# Antibody Fv mutants against a DUF2007 domain protein

## The starting interface

The target is a DUF2007 domain-containing protein from Pseudomonadota, and the binder is an antibody Fv. The structures and outcomes described here all come from computational prediction, with no binding measured.

Target sequence: MLVEIGRYNRIEAHVVVGALEAAGIPAVAFDGEMSLGEGSAFLIPVRVMIDADDEREARAVIAEALGG

Starting design: VH: EVQLQQSGAELVKPGASVKLSCTASGFTQTFQRTHWVKQRPEQGLEWIGRINLALQIPKYDPKFQGKATITADTSSNTAYLQLSSLTSEDTAVYYCARLSNYDYWGQGTTLTVSS VL: DIVLTQSQKFMSTSVGDRVSVTCKASQNVIKFLAWYQQKPGQSPKALIYSYSNRLSGVPDRFTGSGSGTDFTLTISNVQSEDLAEYFCQQRFSSPFTFGGGTKLEIK

The predicted pose of the binder on its target:
Amino acid sequence: MLVEIGRYNRIEAHVVVGALEAAGIPAVAFDGEMSLGEGSAFLIPVRVMIDADDEREARAVIAEALGG
Amino acid sequence: EVQLQQSGAELVKPGASVKLSCTASGFTQTFQRTHWVKQRPEQGLEWIGRINLALQIPKYDPKFQGKATITADTSSNTAYLQLSSLTSEDTAVYYCARLSNYDYWGQGTTLTVSS
Amino acid sequence: DIVLTQSQKFMSTSVGDRVSVTCKASQNVIKFLAWYQQKPGQSPKALIYSYSNRLSGVPDRFTGSGSGTDFTLTISNVQSEDLAEYFCQQRFSSPFTFGGGTKLEIK
């Protein structure tokens, strides 16, 4: 069962997905979008989805990849 | 140069236990999964389970629970597969592998269970 | 468990031909399908990950395609060294199951 592990800007999402894949954790990203409505712009973060069974490992991988 | 080096062939009697090893070298990543795969000529490749060496988190195919125990020694970069209550069905080649966006496989360990 | 079916257990072809090995998953594995080559007496060697991405050092004549449940490994311009057994594996959900294999014979 897929669960959302986090929401990230496009640059962070690329880093997160890359790190998860390198660790052998399958990840699906629903791309963030920038939409231009009438007079406004919206930035939708990228949703990263993983298998629920991988959640503990994925959080550790993400923490290392984004933090120091 | 990444390598997975497996322990040597084993000849054991039914009912015994055996512990196979897989030592990694050349890996720089903190979080590494080592997978164990069984191969018999008639049964093909079977995934046994995996362990994250840093976090010590194993996962098993349910059909190998009770048969297989996967452990790791992070300081030596070594994963272990222990097989208990051995029968002739356990006679196989056992591989360790890293299964990601780049793959590495050990050379295989032949286990023979014979009376 | 996700069952992977390779309906052709044996295939025969000639050098220079194009051959396709198929793999059908019992459930949607999205893109998380890998292809392996195993030559007699050797460890499996990964050819393709995420259904279409070639691993480093794999010749361009090996291509992966498909989606969801139906996947294909295509070998164009078959060479004599391509004599091997080919397996698919899903990496979507544990246990990471393998297909039964397809043995490719070169005439």

H: and L: mark heavy and light chain residues, numbered sequentially along each chain. Unprefixed residues belong to the target.

The heavy chain lies against an acidic helix. In CDR-H1, H:T30 hydrogen bonds to E64, H:F31 packs against A60, V61 and E64, and H:R33 forms salt bridges with D54 and E57. From CDR-H2, H:R50 pairs with the same acids and H:K59 with D53, while H:L55 and H:I57 rest on E57 and R56, respectively.

In CDR-H3, H:R98 hydrogen bonds to the backbone of A22 on another helix. The light chain pairs L:K31 with E21, lays L:F32 across P26, A27 and V28, and sets L:F92 against L2.

## CDR-H2 at E57

The first mutant is H:N52S, which shortens an asparagine that hydrogen bonds to E57 and packs against it. With the serine in place, the target is predicted to be engaged better than by the starting design, and the mutation is carried forward.

Serine keeps the hydrogen bond. H:R33 gains packing on I25 and H:L55 on R56, although H:R50 loses its salt bridge to E57. The benefit may come from these neighbours settling against the target.

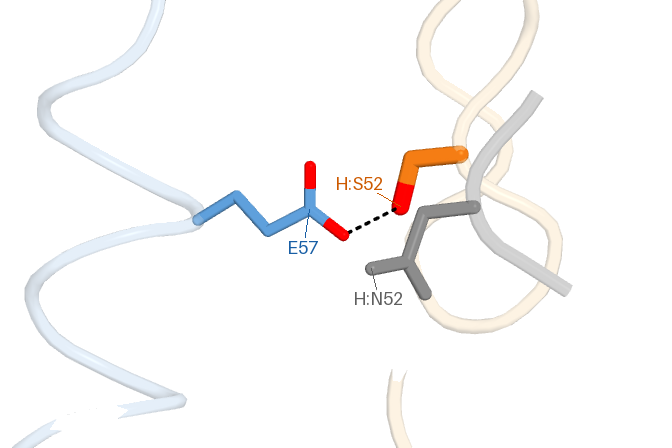
H:N52S beside E57, with the old side chain in gray, the new one in orange and the target residue in blue. In every panel, a dashed line is a polar contact in that particular model; the text goes by what most predictions agree on, which may be fewer bonds.

## The heavy and light loops around the acidic helix

The next mutant combines H:F31K, H:R33P and H:I57L. The original residues cover A60, V61 and E64 (H:F31), I25, D54 and E57 (H:R33), and R56 (H:I57). Predicted affinity turns out far lower than for the best design so far.

No reliable binding mode emerges. Lysine brings charge to a largely nonpolar patch, and proline removes a backbone NH and constrains the loop, but their effects cannot be separated.

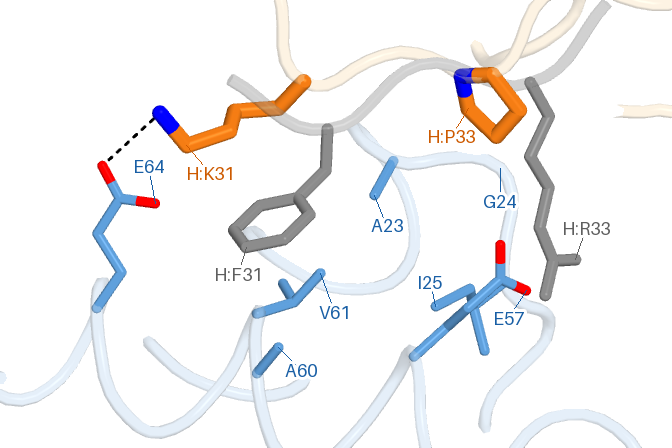
H:F31K and H:R33P with A23, G24, I25, E57, A60, V61 and E64.

H:K59Y and L:F32Q replace the lysine paired with D53 and the ring lying across P26, A27 and V28. With both made, recognition of the target is expected to deteriorate.

Tyrosine packs on D53 and hydrogen bonds to its backbone. Glutamine retains P26 and bonds to the A27 backbone, but no longer covers V28. The new hydrogen bonds apparently fail to repay the lost charge pair and nonpolar coverage.

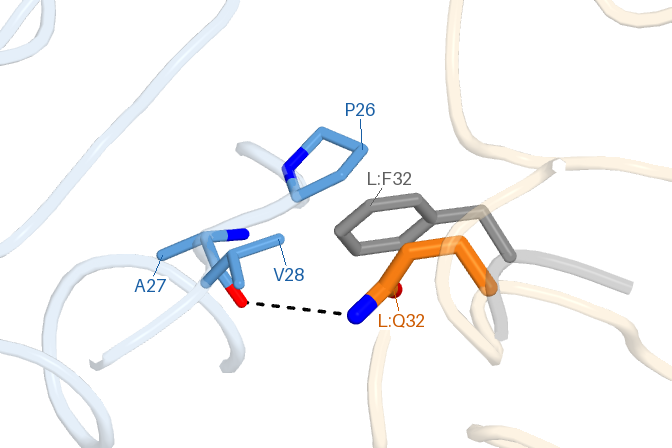
L:F32Q with P26, A27 and V28.

H:L55Y, H:N101I and L:F92M alter residues that rest on R56 and E57, on E21, and on L2, respectively. This mutant is predicted to bind the target less well.

Tyrosine keeps the leucine's partners, and isoleucine adds A22 to E21. Methionine, however, finds no stable contact, and H:R33 leaves I25. A flexible chain may cover L2 less well than a ring, though any of the mutations could contribute.

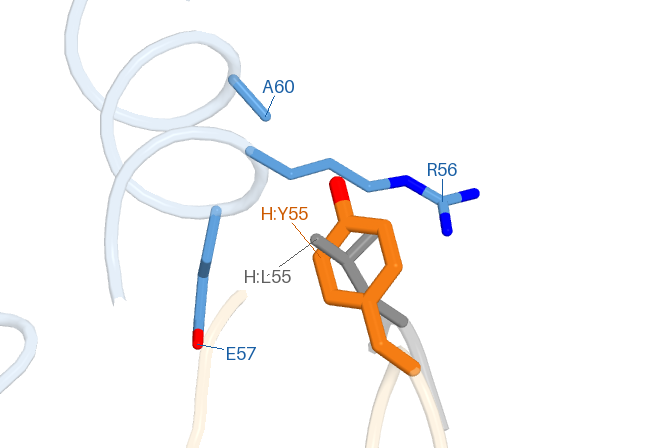
H:L55Y with R56, E57 and A60.

H:F31M and H:N101D exchange the ring over A60, V61 and E64 and the asparagine against E21. Per the model, binding moves sharply downward relative to the best design so far.

The complex cannot be placed with confidence. Aspartate would put a negative charge beside E21, and methionine lacks the ring's broad face, so both are plausible causes.

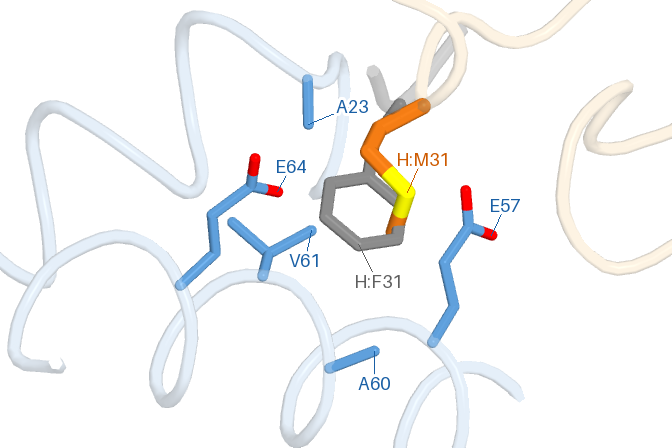
H:F31M with A23, E57, A60, V61 and E64.

H:R33N replaces the arginine that touches I25 and pairs with D54 and E57, while L:S94T changes a serine with no persistent target contact. Together they leave the Fv a much weaker binder in the prediction.

Its position on the target becomes uncertain. Asparagine offers neither positive charge nor much nonpolar surface, which may matter here, but the threonine cannot be excluded as a cause.

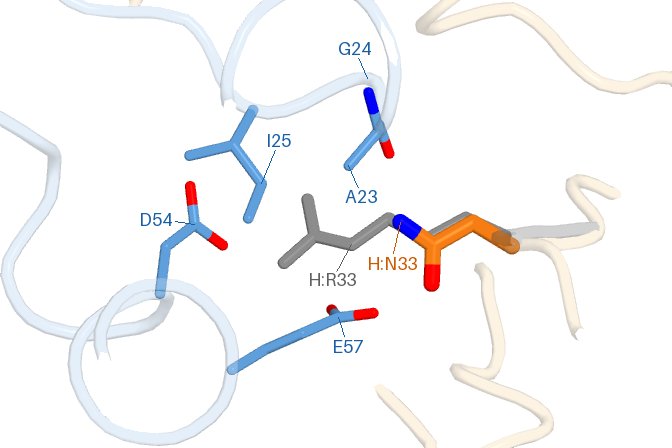
H:R33N, with the mutant overlaid on the earlier design's pose, among A23, G24, I25, D54 and E57.

## CDR-H1 between the target helices

H:F31Y and H:R33S add a hydroxyl to the ring on A60, V61 and E64 and shorten the arginine at I25, D54 and E57. With these in place, the modelled target is engaged less well than by the best design so far.

The binder shifts. Tyrosine now touches A19, A22, V61, E64 and A65, while serine hydrogen bonds to the backbones of A22 and A23 and packs on A23. In CDR-H2, H:R50 trades D54 for E57, H:K59 gains a salt bridge to D54, H:L55 moves from R56 to A60, and H:S52 loses its bond to E57. The rearrangement is too broad to suggest a single cause.

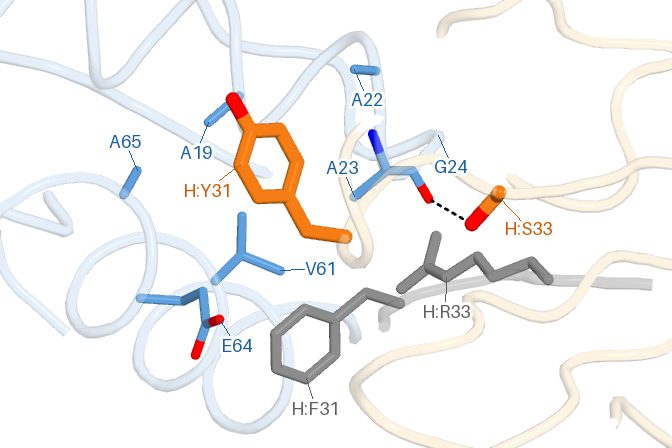
H:F31Y and H:R33S with A19, A22, A23, G24, V61, E64 and A65.

H:Q29I changes a glutamine that only grazes A22, and H:R33Y puts a ring in place of the arginine at I25, D54 and E57. Computed affinity following this pair turns out lower.

Isoleucine makes no lasting contact. Tyrosine packs on both acids and hydrogen bonds to D54, but it is uncharged and leaves I25 uncovered. These differences, along with the loss of the bond from H:T30 to E64, may account for the decline.

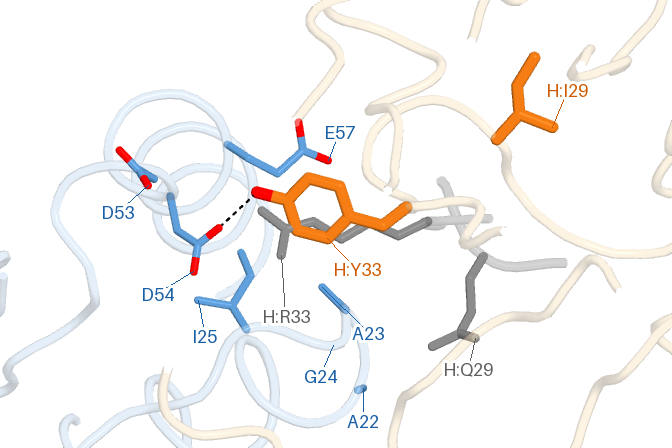
H:R33Y and H:Q29I with A22, A23, G24, I25, D53, D54 and E57.

H:F31L, H:S100M and L:F92Y change the ring on A60, V61 and E64, a serine that brushes E21, A22 and G24, and the ring on L2. With all three made, recognition is predicted to deteriorate greatly.

Methionine packs on E21, G24 and P26, and tyrosine retains L2. Leucine has no stable contact, however, and H:T30 loses E64. CDR-H1 seems to lose its hold on this end of the helix, whether through the smaller leucine or displacement by the bulkier methionine.

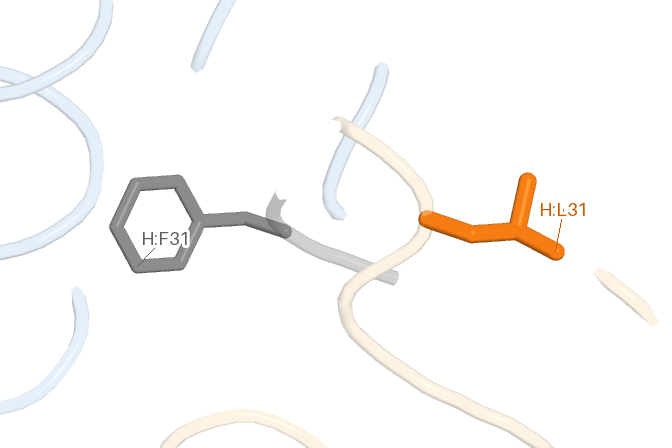
H:F31L, with the old binder overlaid on the new pose and no target residue near enough to be drawn.

H:F31K returns, now with L:R91T and L:F92R. It replaces the ring on A60, V61 and E64, while the light chain mutations remove a glancing contact with P26 and the ring on L2. The mutant is predicted to bind far worse.

No dependable pose is found. Two aromatic residues on largely nonpolar patches become charged at once, which probably suits neither site.

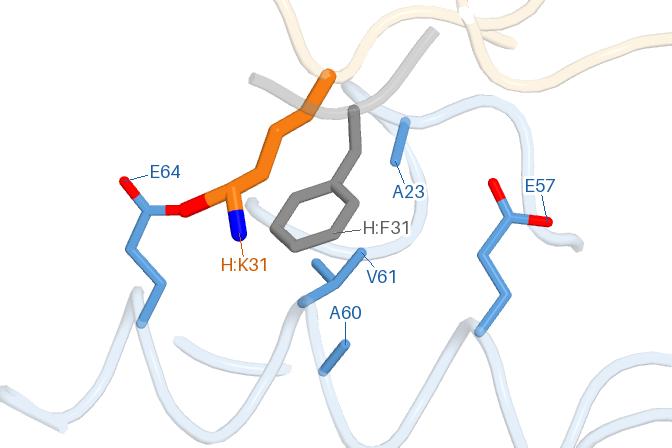
H:F31K with A23, E57, A60, V61 and E64.

H:R33D reverses the charge of the residue at I25, D54 and E57. It comes with H:L99I and the framework mutation L:Y49G, at positions that only skim G24 and E21, respectively. Per the model, binding moves steeply downward.

The prediction settles on no clear complex. Repulsion between aspartate and the target's acids is a likely contributor, and removing the framework tyrosine could also unsettle the adjacent loops.

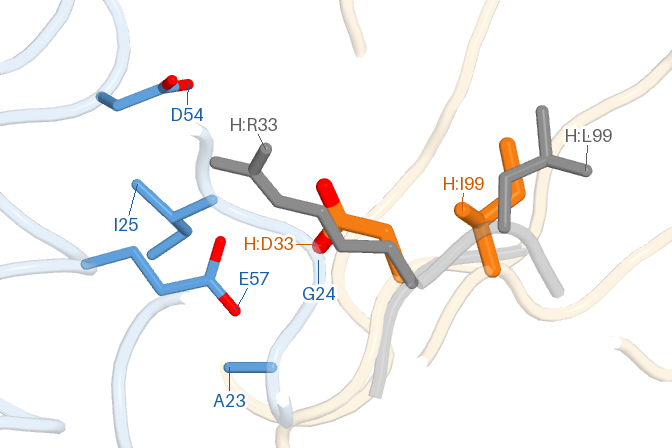
H:R33D and H:L99I, with the mutant overlaid on the earlier design's pose, among A23, G24, I25, D54 and E57.

H:R33L alone puts a nonpolar side chain in place of the arginine that packs on I25 and pairs with D54 and E57. It leaves the Fv a weaker predicted binder.

Leucine keeps I25 but cannot form the salt bridges. H:F31 moves off E64 and gains A23 and E57, H:S52 loses its hydrogen bond, and H:K59 exchanges its salt bridge with D53 for a backbone bond. In these surroundings, the retained packing seems insufficient to offset the lost polar contacts.

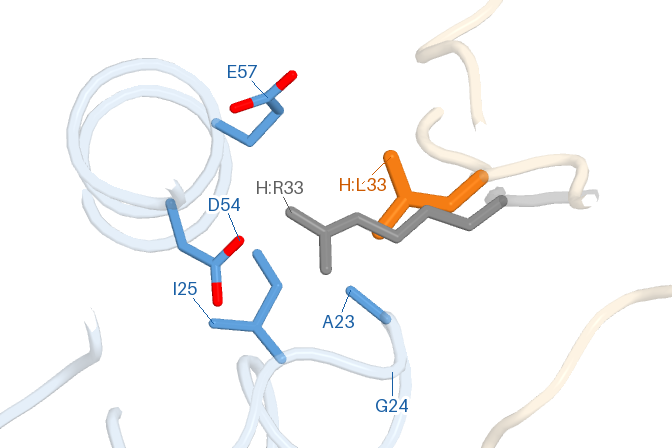
H:R33L with A23, G24, I25, D54 and E57.

## Contacts at D54, P26 and E64

H:R50P and L:F32L replace the arginine paired with D54 and the ring across P26, A27 and V28. With these in place, the target is predicted to be engaged far less well than by the best design so far.

The model gives no trustworthy placement. Proline removes the charge and may distort the base of CDR-H2, while leucine offers a smaller face to the target. Either could be responsible.

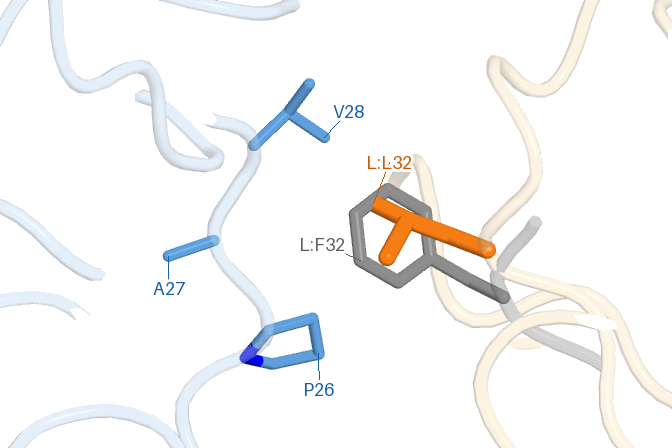
L:F32L with P26, A27 and V28.

H:T30V and H:F31L remove the hydroxyl bonded to E64 and the ring on A60, V61 and E64. Predicted affinity turns out lower.

Valine has no consistent contact, leucine reaches only E64, and H:R33 loses I25. Together with the earlier H:F31L mutant, this suggests that leucine does not span the A60 and V61 patch as phenylalanine does.

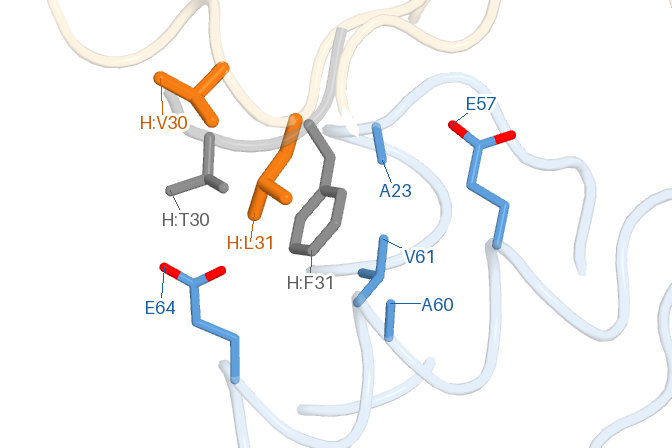
H:F31L and H:T30V with A23, E57, A60, V61 and E64.

## The heavy loops from E57 to G24

H:Q32I, H:S52F and H:I57T change a glutamine that just reaches E57, the serine hydrogen bonded to E57, and the isoleucine against R56. With these made, recognition is expected to improve. All three are carried forward, joining the best design so far.

Isoleucine packs on A23, phenylalanine lies against E57 and V61, and threonine takes over the hydrogen bond to E57. H:R50 regains its salt bridge to E57 and H:S100 packs on A22, while H:T30 loses its bond to E64. The gain plausibly comes from covering more nonpolar surface while E57 keeps polar partners, though no single mutation can be credited.

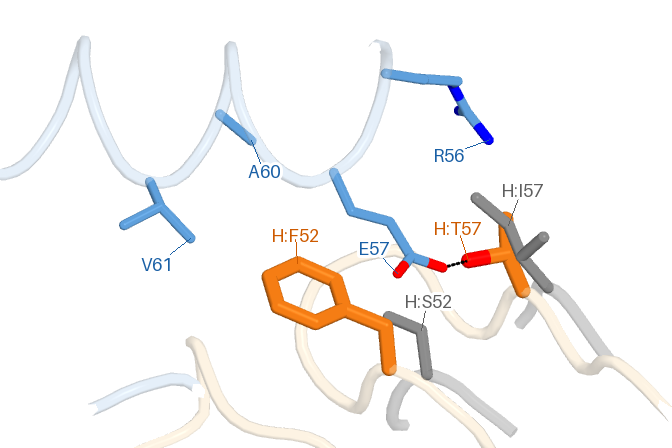
H:S52F and H:I57T with R56, E57, A60 and V61.

H:R33L is tried again on this background, together with H:L99T. The arginine here pairs with D54 and E57 and bonds to the G24 backbone, which H:L99 only lightly touches. The mutant is predicted to bind far better, and both mutations are kept.

H:L33 packs on I25 and forms a backbone-to-backbone hydrogen bond with A23, while H:T99 still only grazes G24. H:R50 and H:S100 gain bonds to the backbones of D53 and E21, respectively, and H:T57 packs on R56. Packing is lost between H:L55 and R56, H:S100 and A22, and H:N101 and E21.

With H:R50 now serving both acids, the second arginine may be dispensable, letting leucine bring the loop closer to A23. Since H:R33L alone fared worse earlier, the benefit appears to depend on the new background, on H:L99T, or on both.

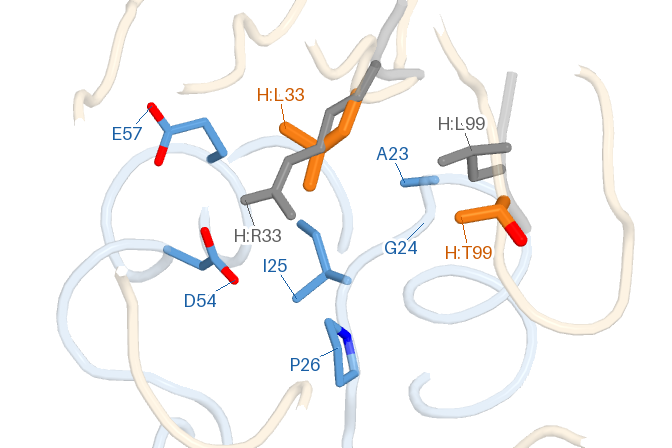
H:R33L and H:L99T with A23, G24, I25, P26, D54 and E57.

H:F31G and H:Y102R remove the ring on A60, V61 and E64 and a tyrosine that packs on A22 and hydrogen bonds to the A22 and G24 backbones. Per the model, binding moves far downward relative to the best design so far.

Glycine scarcely reaches A23 and V61, and arginine holds no stable contact. H:L55 regains R56, but L:S93 loses its bond to the M1 backbone. Losing an aromatic anchor on each helix probably explains the drop.

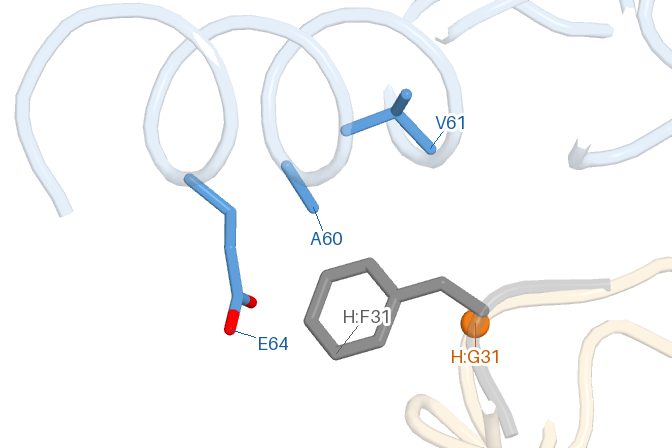
H:F31G with A60, V61 and E64.

## The final design and the target's preferences

The best design overall carries H:Q32I, H:R33L, H:N52F (by way of serine), H:I57T and H:L99T, with the light chain unchanged. It is predicted to bind far better than the starting design, and its interface is modelled with confidence.

Final design: VH: EVQLQQSGAELVKPGASVKLSCTASGFTQTFILTHWVKQRPEQGLEWIGRIFLALQTPKYDPKFQGKATITADTSSNTAYLQLSSLTSEDTAVYYCARTSNYDYWGQGTTLTVSS VL: DIVLTQSQKFMSTSVGDRVSVTCKASQNVIKFLAWYQQKPGQSPKALIYSYSNRLSGVPDRFTGSGSGTDFTLTISNVQSEDLAEYFCQQRFSSPFTFGGGTKLEIK

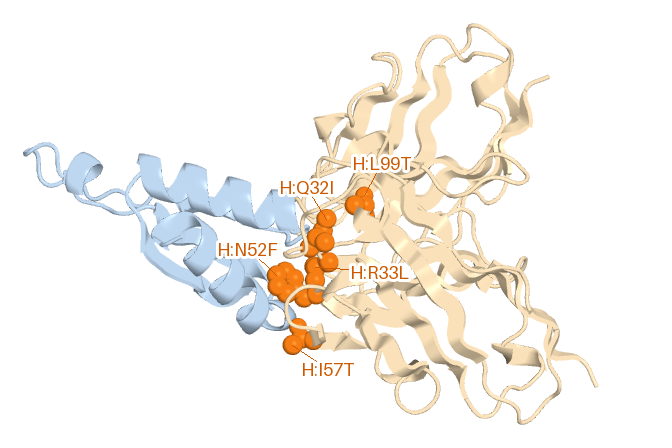
The whole final complex, with the target in pale blue, the binder in pale orange and side chains that differ from the start as orange spheres.

The predictions favor aromatic cover on the target's nonpolar patches: H:F31 over A60 and V61, H:F52 against V61 and E57, H:Y102 on A22, L:F32 across P26 to V28, and L:F92 on L2. Every mutant that replaces H:F31 fares worse, although each carries other mutations too.

On the acidic helix, they favor an arginine at H:50 pairing with D54 and E57, and a small hydroxyl side chain at H:57 bonding to E57. With those partners present and threonine at H:99, aliphatic residues at H:32 and H:33 suit A23 and I25.

Exposed target backbone supplies further hydrogen bonds: E21 to H:S100, A22 and G24 to H:Y102, A23 to H:L33, G24 to L:R91, and M1 to L:S93. L:S94 adds bonds to D51 and D53.

The predictions disfavor mutants that shrink or charge the aromatic anchors, put aspartate near E21, D54 or E57, or introduce proline at H:33 or H:50. They also argue against removing H:R33 while E57 lacks another charged partner.